# Nanobody mutations against a bacterial KH domain-containing protein

Target, a bacterial KH domain-containing protein: MDVEKLIRDIVNPLVDNKDAIMIRQMPSGEENEVIMLVIGESNDIARLIGRGGSVADSIRKVVSVAGKLNDKRIRIKFESFESANLE

Starting nanobody, numbered sequentially: DVQLVESGGGLVQPGGSLRLSCAASGDILGIWIVGWYRQAPGKQRELVATIFDDDFTNYADSVKGRFTISRDNAKNTVYLQMNSLRPEDTAVYYCNALKRLEGGRNKQYWGQGTLVTVSS

Predicted complex (target, then binder):
Amino acid sequence: MDVEKLIRDIVNPLVDNKDAIMIRQMPSGEENEVIMLVIGESNDIARLIGRGGSVADSIRKVVSVAGKLNDKRIRIKFESFESANLE
Amino acid sequence: DVQLVESGGGLVQPGGSLRLSCAASGDILGIWIVGWYRQAPGKQRELVATIFDDDFTNYADSVKGRFTISRDNAKNTVYLQMNSLRPEDTAVYYCNALKRLEGGRNKQYWGQGTLVTVSS
């Protein structure tokens, strides 16, 4: 199962700058856990989290179904950077 | 403060190769992701390739198989090897570094850019 592709397919329609979205699996110390890092511009990440984390929670629920098929807990971490402006 | 200096741009024929360099200096502790962006005239800047501090790499679909990002930690330098260049690769290429802050936030640093022109 390609968890990165699944997350990217969910995220891309929700962001303004999909070409700046970085997604990767991070090293994990727990055997049945997958940690997925999603990094993007601040406004895009704020949208992916949503008010009170509601959008992120929905994304996590969808992704957790795929994880259960492989007996994996999938955790998603969001990180941001400010929008790129040249000075 | 972090300073990024790009070099290696120039004019090259289609099918040719160039290697870009990005030398980092200053307060570089905490930089964990370095990448290359490019911006063609009239277009939005796009991410080309990234490299993490554990050497994990990622590439835009348009450059996969042609471009390779690598790092020399002894020189604090990140490279972009560009092969099989096409006219559509013509752009100003910018080095970008992310320095980790608190709360899942990152500080961006940019170089001044180096021009790559692919033309007959």

All structures and binding outcomes here were predicted, with no affinity measurements behind them.

## G104A

Binder G104, in CDR3, shared a backbone hydrogen bond with target S80. The predicted effect of G104A on binding was favorable, making this mutant the best design so far. Alanine kept the bond and packed against target E79, so its methyl probably added contact without disturbing the backbone pairing.

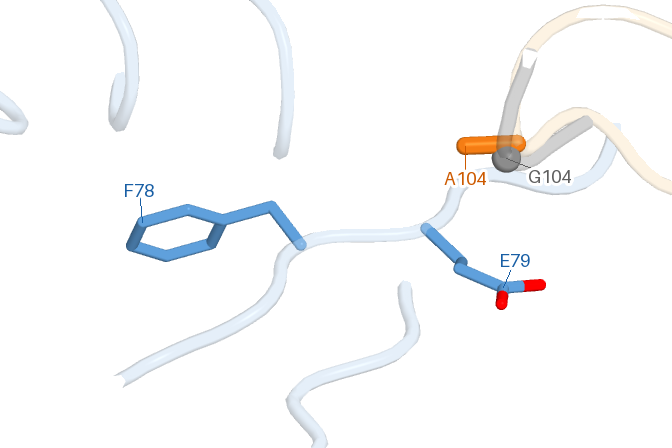
G104A beside target F78 and E79, with the old side chain gray, the new one orange and target residues blue. Only one of the repeated predictions is pictured each time, with dashes for its possible hydrogen bonds; the text follows the consensus of the predictions, so the two can differ.

## L29S and F52W

Binder L29, in CDR1, had no lasting target contact, while F52, in CDR2, lay against target R24. After L29S and F52W, the binder showed a predicted gain in affinity, and both were kept. S29 remained uninvolved, W52 reached target L37 as well as R24, and binder I33 met target M22. The larger ring plausibly bridged arginine and leucine, though neither mutation was tried alone.

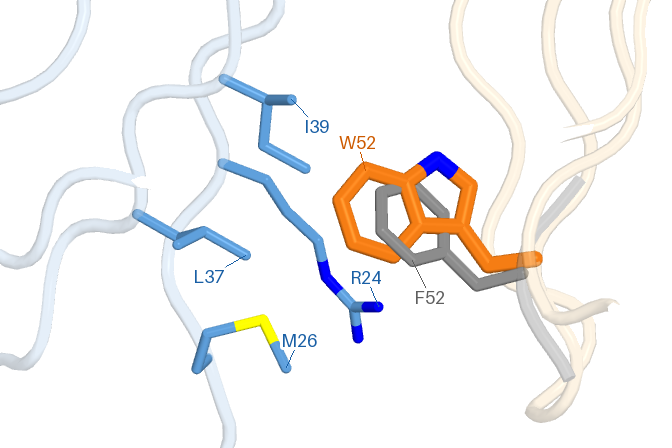
F52W with target R24, M26, L37 and I39.

## F56L, L98F and K107L

Binder F56 rested on target R24. In CDR3, L98 touched target M22 and F81, and K107 had no consistent partner. Computed against the best design so far, F56L, L98F and K107L were positive for binding and were carried forward.

L56 and F98 kept the same partners, while L107 packed against target E82. Target A84 gained a backbone hydrogen bond with binder Q108 and contact with Y109. Closer pairing along the target's strand may explain the combined gain.

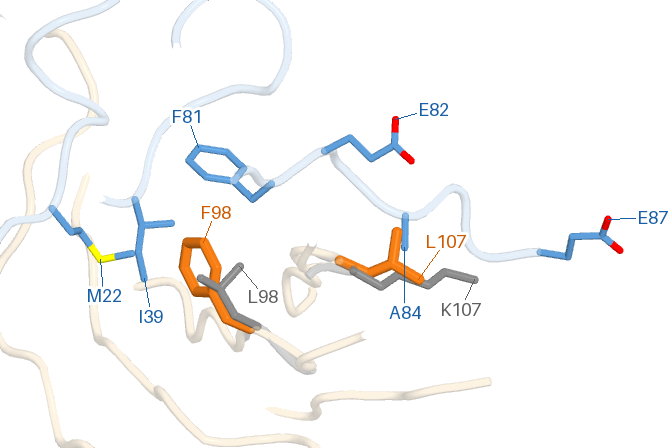
L98F and K107L with target M22, I39, F81, E82 and A84.

## W52L

Binder W52 covered target R24 and L37. Introduced into this binder, W52L was a large setback for predicted binding and was dropped. Leucine touched target M26 instead. Target R24 lost its salt bridge to binder D54 and its contact with L56, meeting binder T50 and N58 instead. The broad ring had probably held the arginine in place for its neighbors.

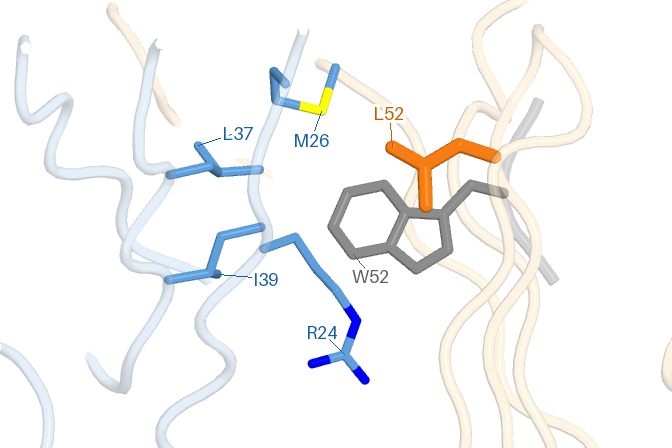
W52L with target R24, M26, L37 and I39.

## L56R, F98Y and N106G

Binder L56 contacted target R24, and F98 contacted M22 and F81. Binder N106 hydrogen-bonded to target E79 and the backbones of S80 and E82, and lay against F81. Together, L56R, F98Y and N106G seemed to diminish predicted affinity sharply and were not kept.

Y98 gained a hydrogen bond to target E79, but R56 put a positive charge beside target R24, and G106 retained only backbone bonds. Repulsion and the missing asparagine side chain were both plausible costs.

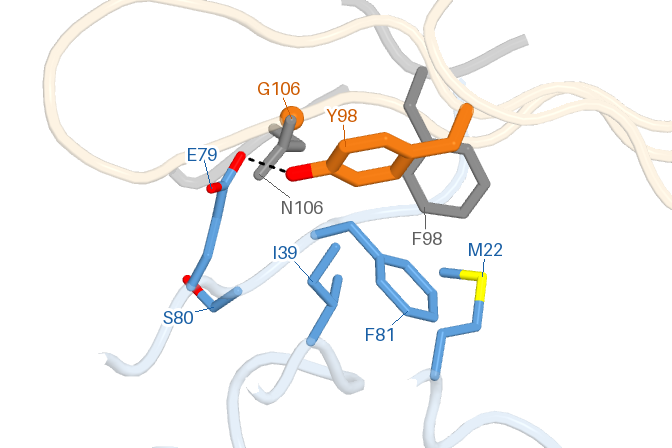
N106G and F98Y with target M22, I39, E79, S80 and F81.

## F98L and A104G

Binder F98 sat on target M22 and F81, while A104 touched target E79 and bonded to the S80 backbone. The computed effect of F98L with A104G was roughly neutral, so the best design so far stood. Leucine kept both partners, and glycine kept the bond but lost E79. The methyl apparently mattered little in this background.

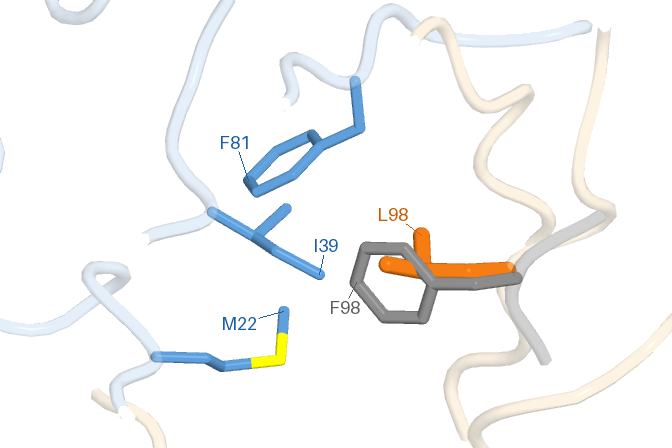
F98L with target M22, I39 and F81.

## W32F, R100D and A104P

Binder W32, in CDR1, covered target L37, I39 and E79. Binder R100 formed a salt bridge with that glutamate, and A104 paired with target S80. After W32F, R100D and A104P, the binder showed a large predicted loss in affinity and was set aside.

No reliable complex emerged. Each mutation could have hurt: phenylalanine covers less surface, aspartate would repel target E79, and proline lacks a backbone hydrogen-bond donor.

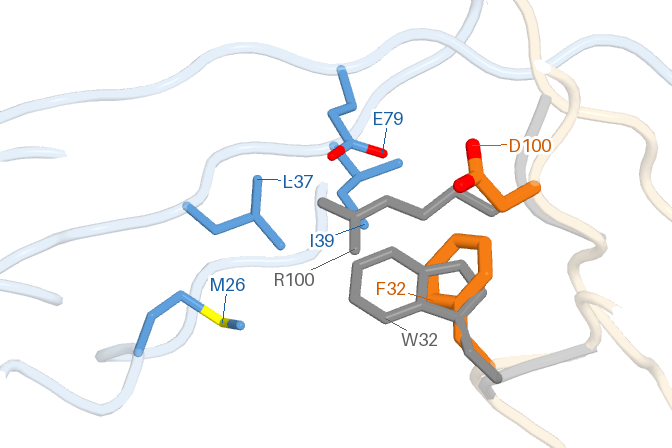
W32F and R100D, overlaid on the earlier design's pose, with target M26, L37, I39 and E79.

## F98L

Binder F98 packed against target M22 and F81. Computed alone, F98L was about flat for binding, and phenylalanine stayed. Leucine reached both residues, so an aromatic ring appeared unnecessary. This suggested that the earlier three-mutation gain owed more to F56L, K107L or both.

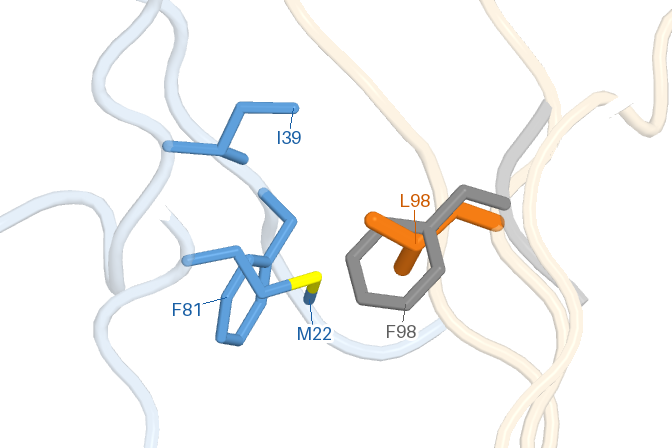
F98L with target M22, I39 and F81.

## R105Y and Y109W

In CDR3, binder R105 only grazed target S80, and Y109 lay against target A84. Introduced together, R105Y and Y109W were a major predicted setback and were discarded. Both new residues kept similar contacts, but the binder shifted on the target, bringing its T50 to target M22 and N58 to target E4. The local contacts did not explain the loss.

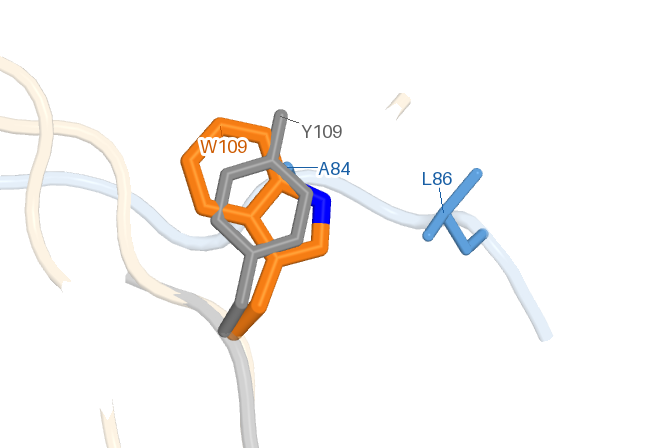
Y109W with target A84 and L86, the old binder overlaid on the new pose.

## A104Y, N106K and Y109F

Binder A104, N106 and Y109 lined the target stretch from E79 to A84, with N106 supplying several hydrogen bonds. A104Y, N106K and Y109F seemed to reduce predicted affinity greatly and were not adopted. The binder had no dependable placement. Tyrosine may have crowded position 104, and lysine could hardly reproduce asparagine's short-range bonds.

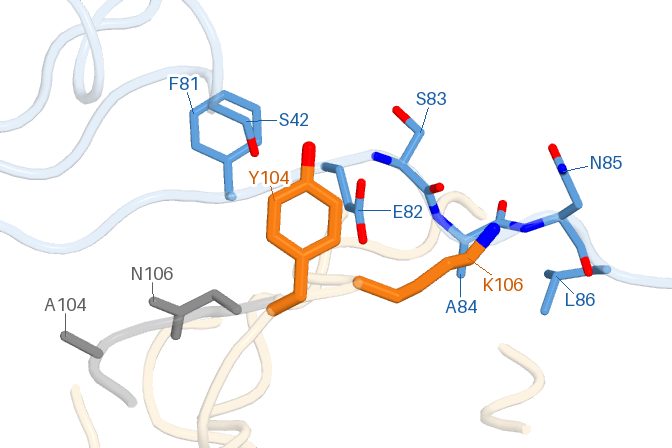
N106K and A104Y, overlaid on the earlier design's pose, with target S42, F81, E82, S83 and A84.

## W52D, D54F and N106S

Binder W52 packed on target R24 and L37, D54 paired with the charge of R24, and N106 bonded along target E79, S80 and E82. The predicted effect of W52D, D54F and N106S was strongly detrimental, and the mutant was dropped. Its binding mode was uncertain. Losing the ring, the salt bridge's acid and the amide together probably weakened both ends of the interface.

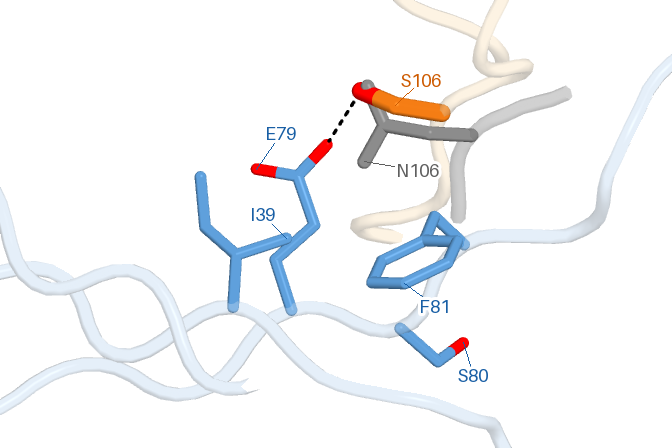
N106S with target I39, E79, S80 and F81.

## F98I

Binder F98 touched target M22 and F81. After F98I, predicted affinity was lower than for the best design so far, which stayed in place. Isoleucine kept both contacts, but binder A104 lost its backbone bond to target S80, and framework residues met target D19 and M22. Since leucine was tolerated, branching next to the backbone may have altered how the binder sat.

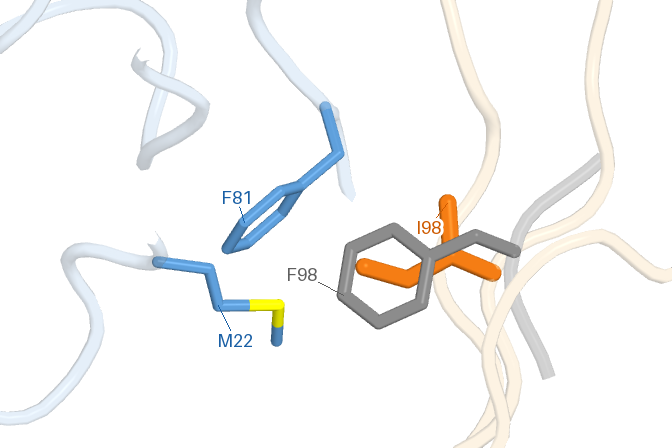
F98I with target M22 and F81.

## F98Y and N106R

Binder F98 and N106 both touched target F81, with F98 also on M22 and N106 bonded to E79, S80 and E82. Computed together, F98Y and N106R were strongly negative for binding and were not retained.

Y98 kept its partners and R106 formed a salt bridge with target E79, but both backbone bonds to target S80 disappeared. Binder E46 also approached the like-charged target D19. The long arginine may have disrupted the pairing, though the tyrosine could have contributed.

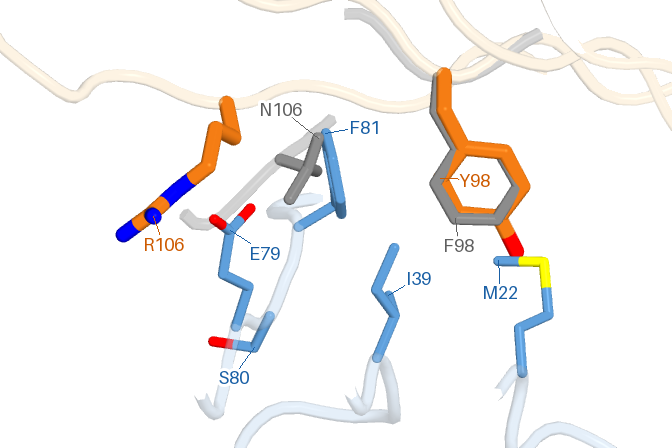
N106R and F98Y with target M22, I39, E79, S80 and F81.

## L107Y and Q108Y

Binder L107 rested on target E82, while Q108 touched target F81 and paired with the E82 and A84 backbones. Introduced into this binder, L107Y and Q108Y were a severe predicted setback and were dropped.

Y108 preserved its contacts, but Y107 made only glancing ones and the binder moved. Binder W32 lost target I39, F98 lost target M22, and R100 lost its salt bridge. Accommodating two rings may have pulled these contacts apart.

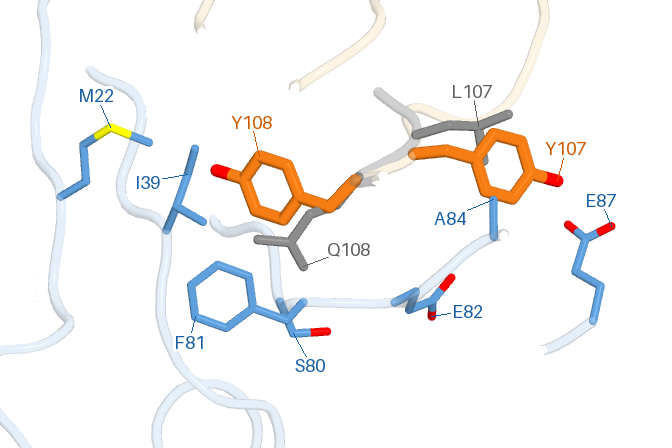
Q108Y and L107Y with target M22, S80, F81, E82 and A84, the old binder overlaid on the new pose.

## I33R and D54E

Binder I33, in CDR1, brushed target M22 and I39, and D54 formed the salt bridge with target R24. I33R and D54E seemed to cut predicted affinity steeply and were not kept. No trustworthy complex resulted. Arginine would bring charge to a hydrophobic patch, while glutamate's extra length might misalign the salt bridge.

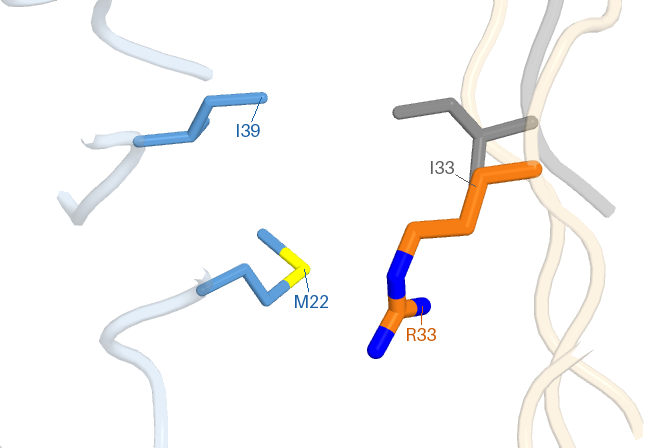
I33R with target M22 and I39.

## I33V, L56Y and L107H

Binder I33 lightly touched target M22 and I39, L56 lay on target R24, and L107 on target E82. The computed effect of I33V, L56Y and L107H was highly unfavorable, leaving the best design so far unchanged. V33 packed against M22 and Y56 against R24, while H107 scarcely reached E82. That weakened contact may have contributed but hardly explained so large a loss.

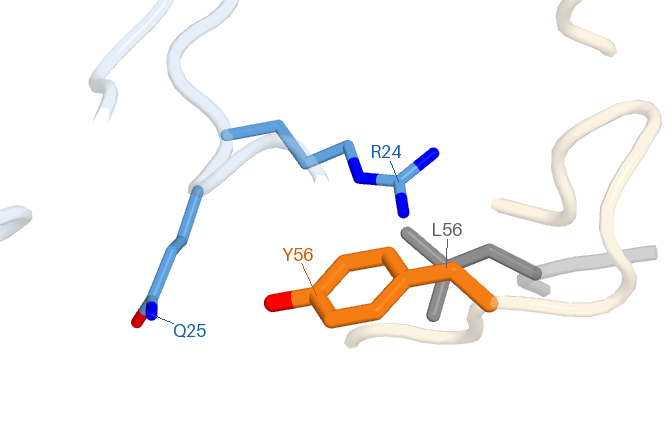
L56Y with target R24 and Q25.

## S29F, W52F and F98L

Binder S29 had no stable contact, W52 covered target R24 and L37, and F98 touched target M22 and F81. After S29F, W52F and F98L, predicted affinity fell substantially, and the mutant was set aside.

F29 stayed clear of the target, L98 kept its partners, and F52 lost L37. As F98L alone was neutral, the smaller ring at 52 was the likeliest cause, although S29F might have changed the shape of CDR1.

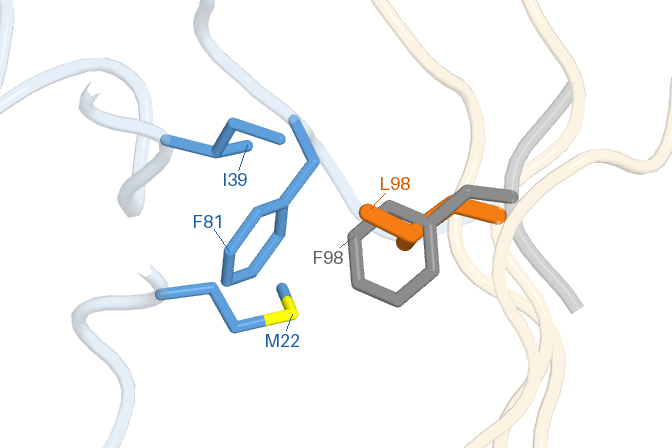
F98L with target M22, I39 and F81.

## The best design overall

The best design carried L29S, F52W, F56L, L98F, G104A and K107L. It had a confidently modelled interface and was predicted to bind far better than the starting nanobody.

Final sequence: DVQLVESGGGLVQPGGSLRLSCAASGDISGIWIVGWYRQAPGKQRELVATIWDDDLTNYADSVKGRFTISRDNAKNTVYLQMNSLRPEDTAVYYCNAFKRLEGARNLQYWGQGTLVTVSS

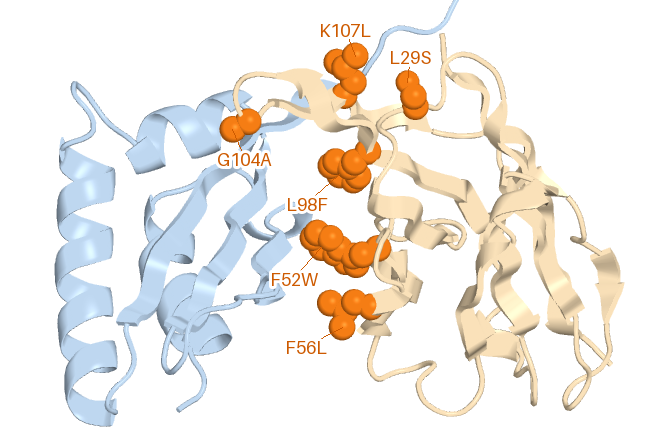
The final complex, with the target pale blue, the binder pale orange and side chains that differ from the start as orange spheres.

## What the predictions favor

The predictions favored a CDR3 paired with the target backbone at S80, E82 and A84. The preferred binder residues were alanine or glycine at 104, asparagine at 106, leucine at 107, glutamine at 108 and tyrosine at 109, with R100 neutralizing target E79. Target M22 and F81 suited phenylalanine or leucine at binder position 98, but isoleucine less well.

Around target R24, the clearest preference was for tryptophan at binder position 52, reaching L37 and flanked by acidic D54 and nonpolar L56. Binder W32 covered target L37 and I39.

The predictions argued against shrinking binder W52. Less certainly, because these mutations came in combinations, they also disfavored replacing N106, adding bulky rings along the paired CDR3 stretch, placing like charges beside target R24 or E79, and putting charge against target M22 and I39.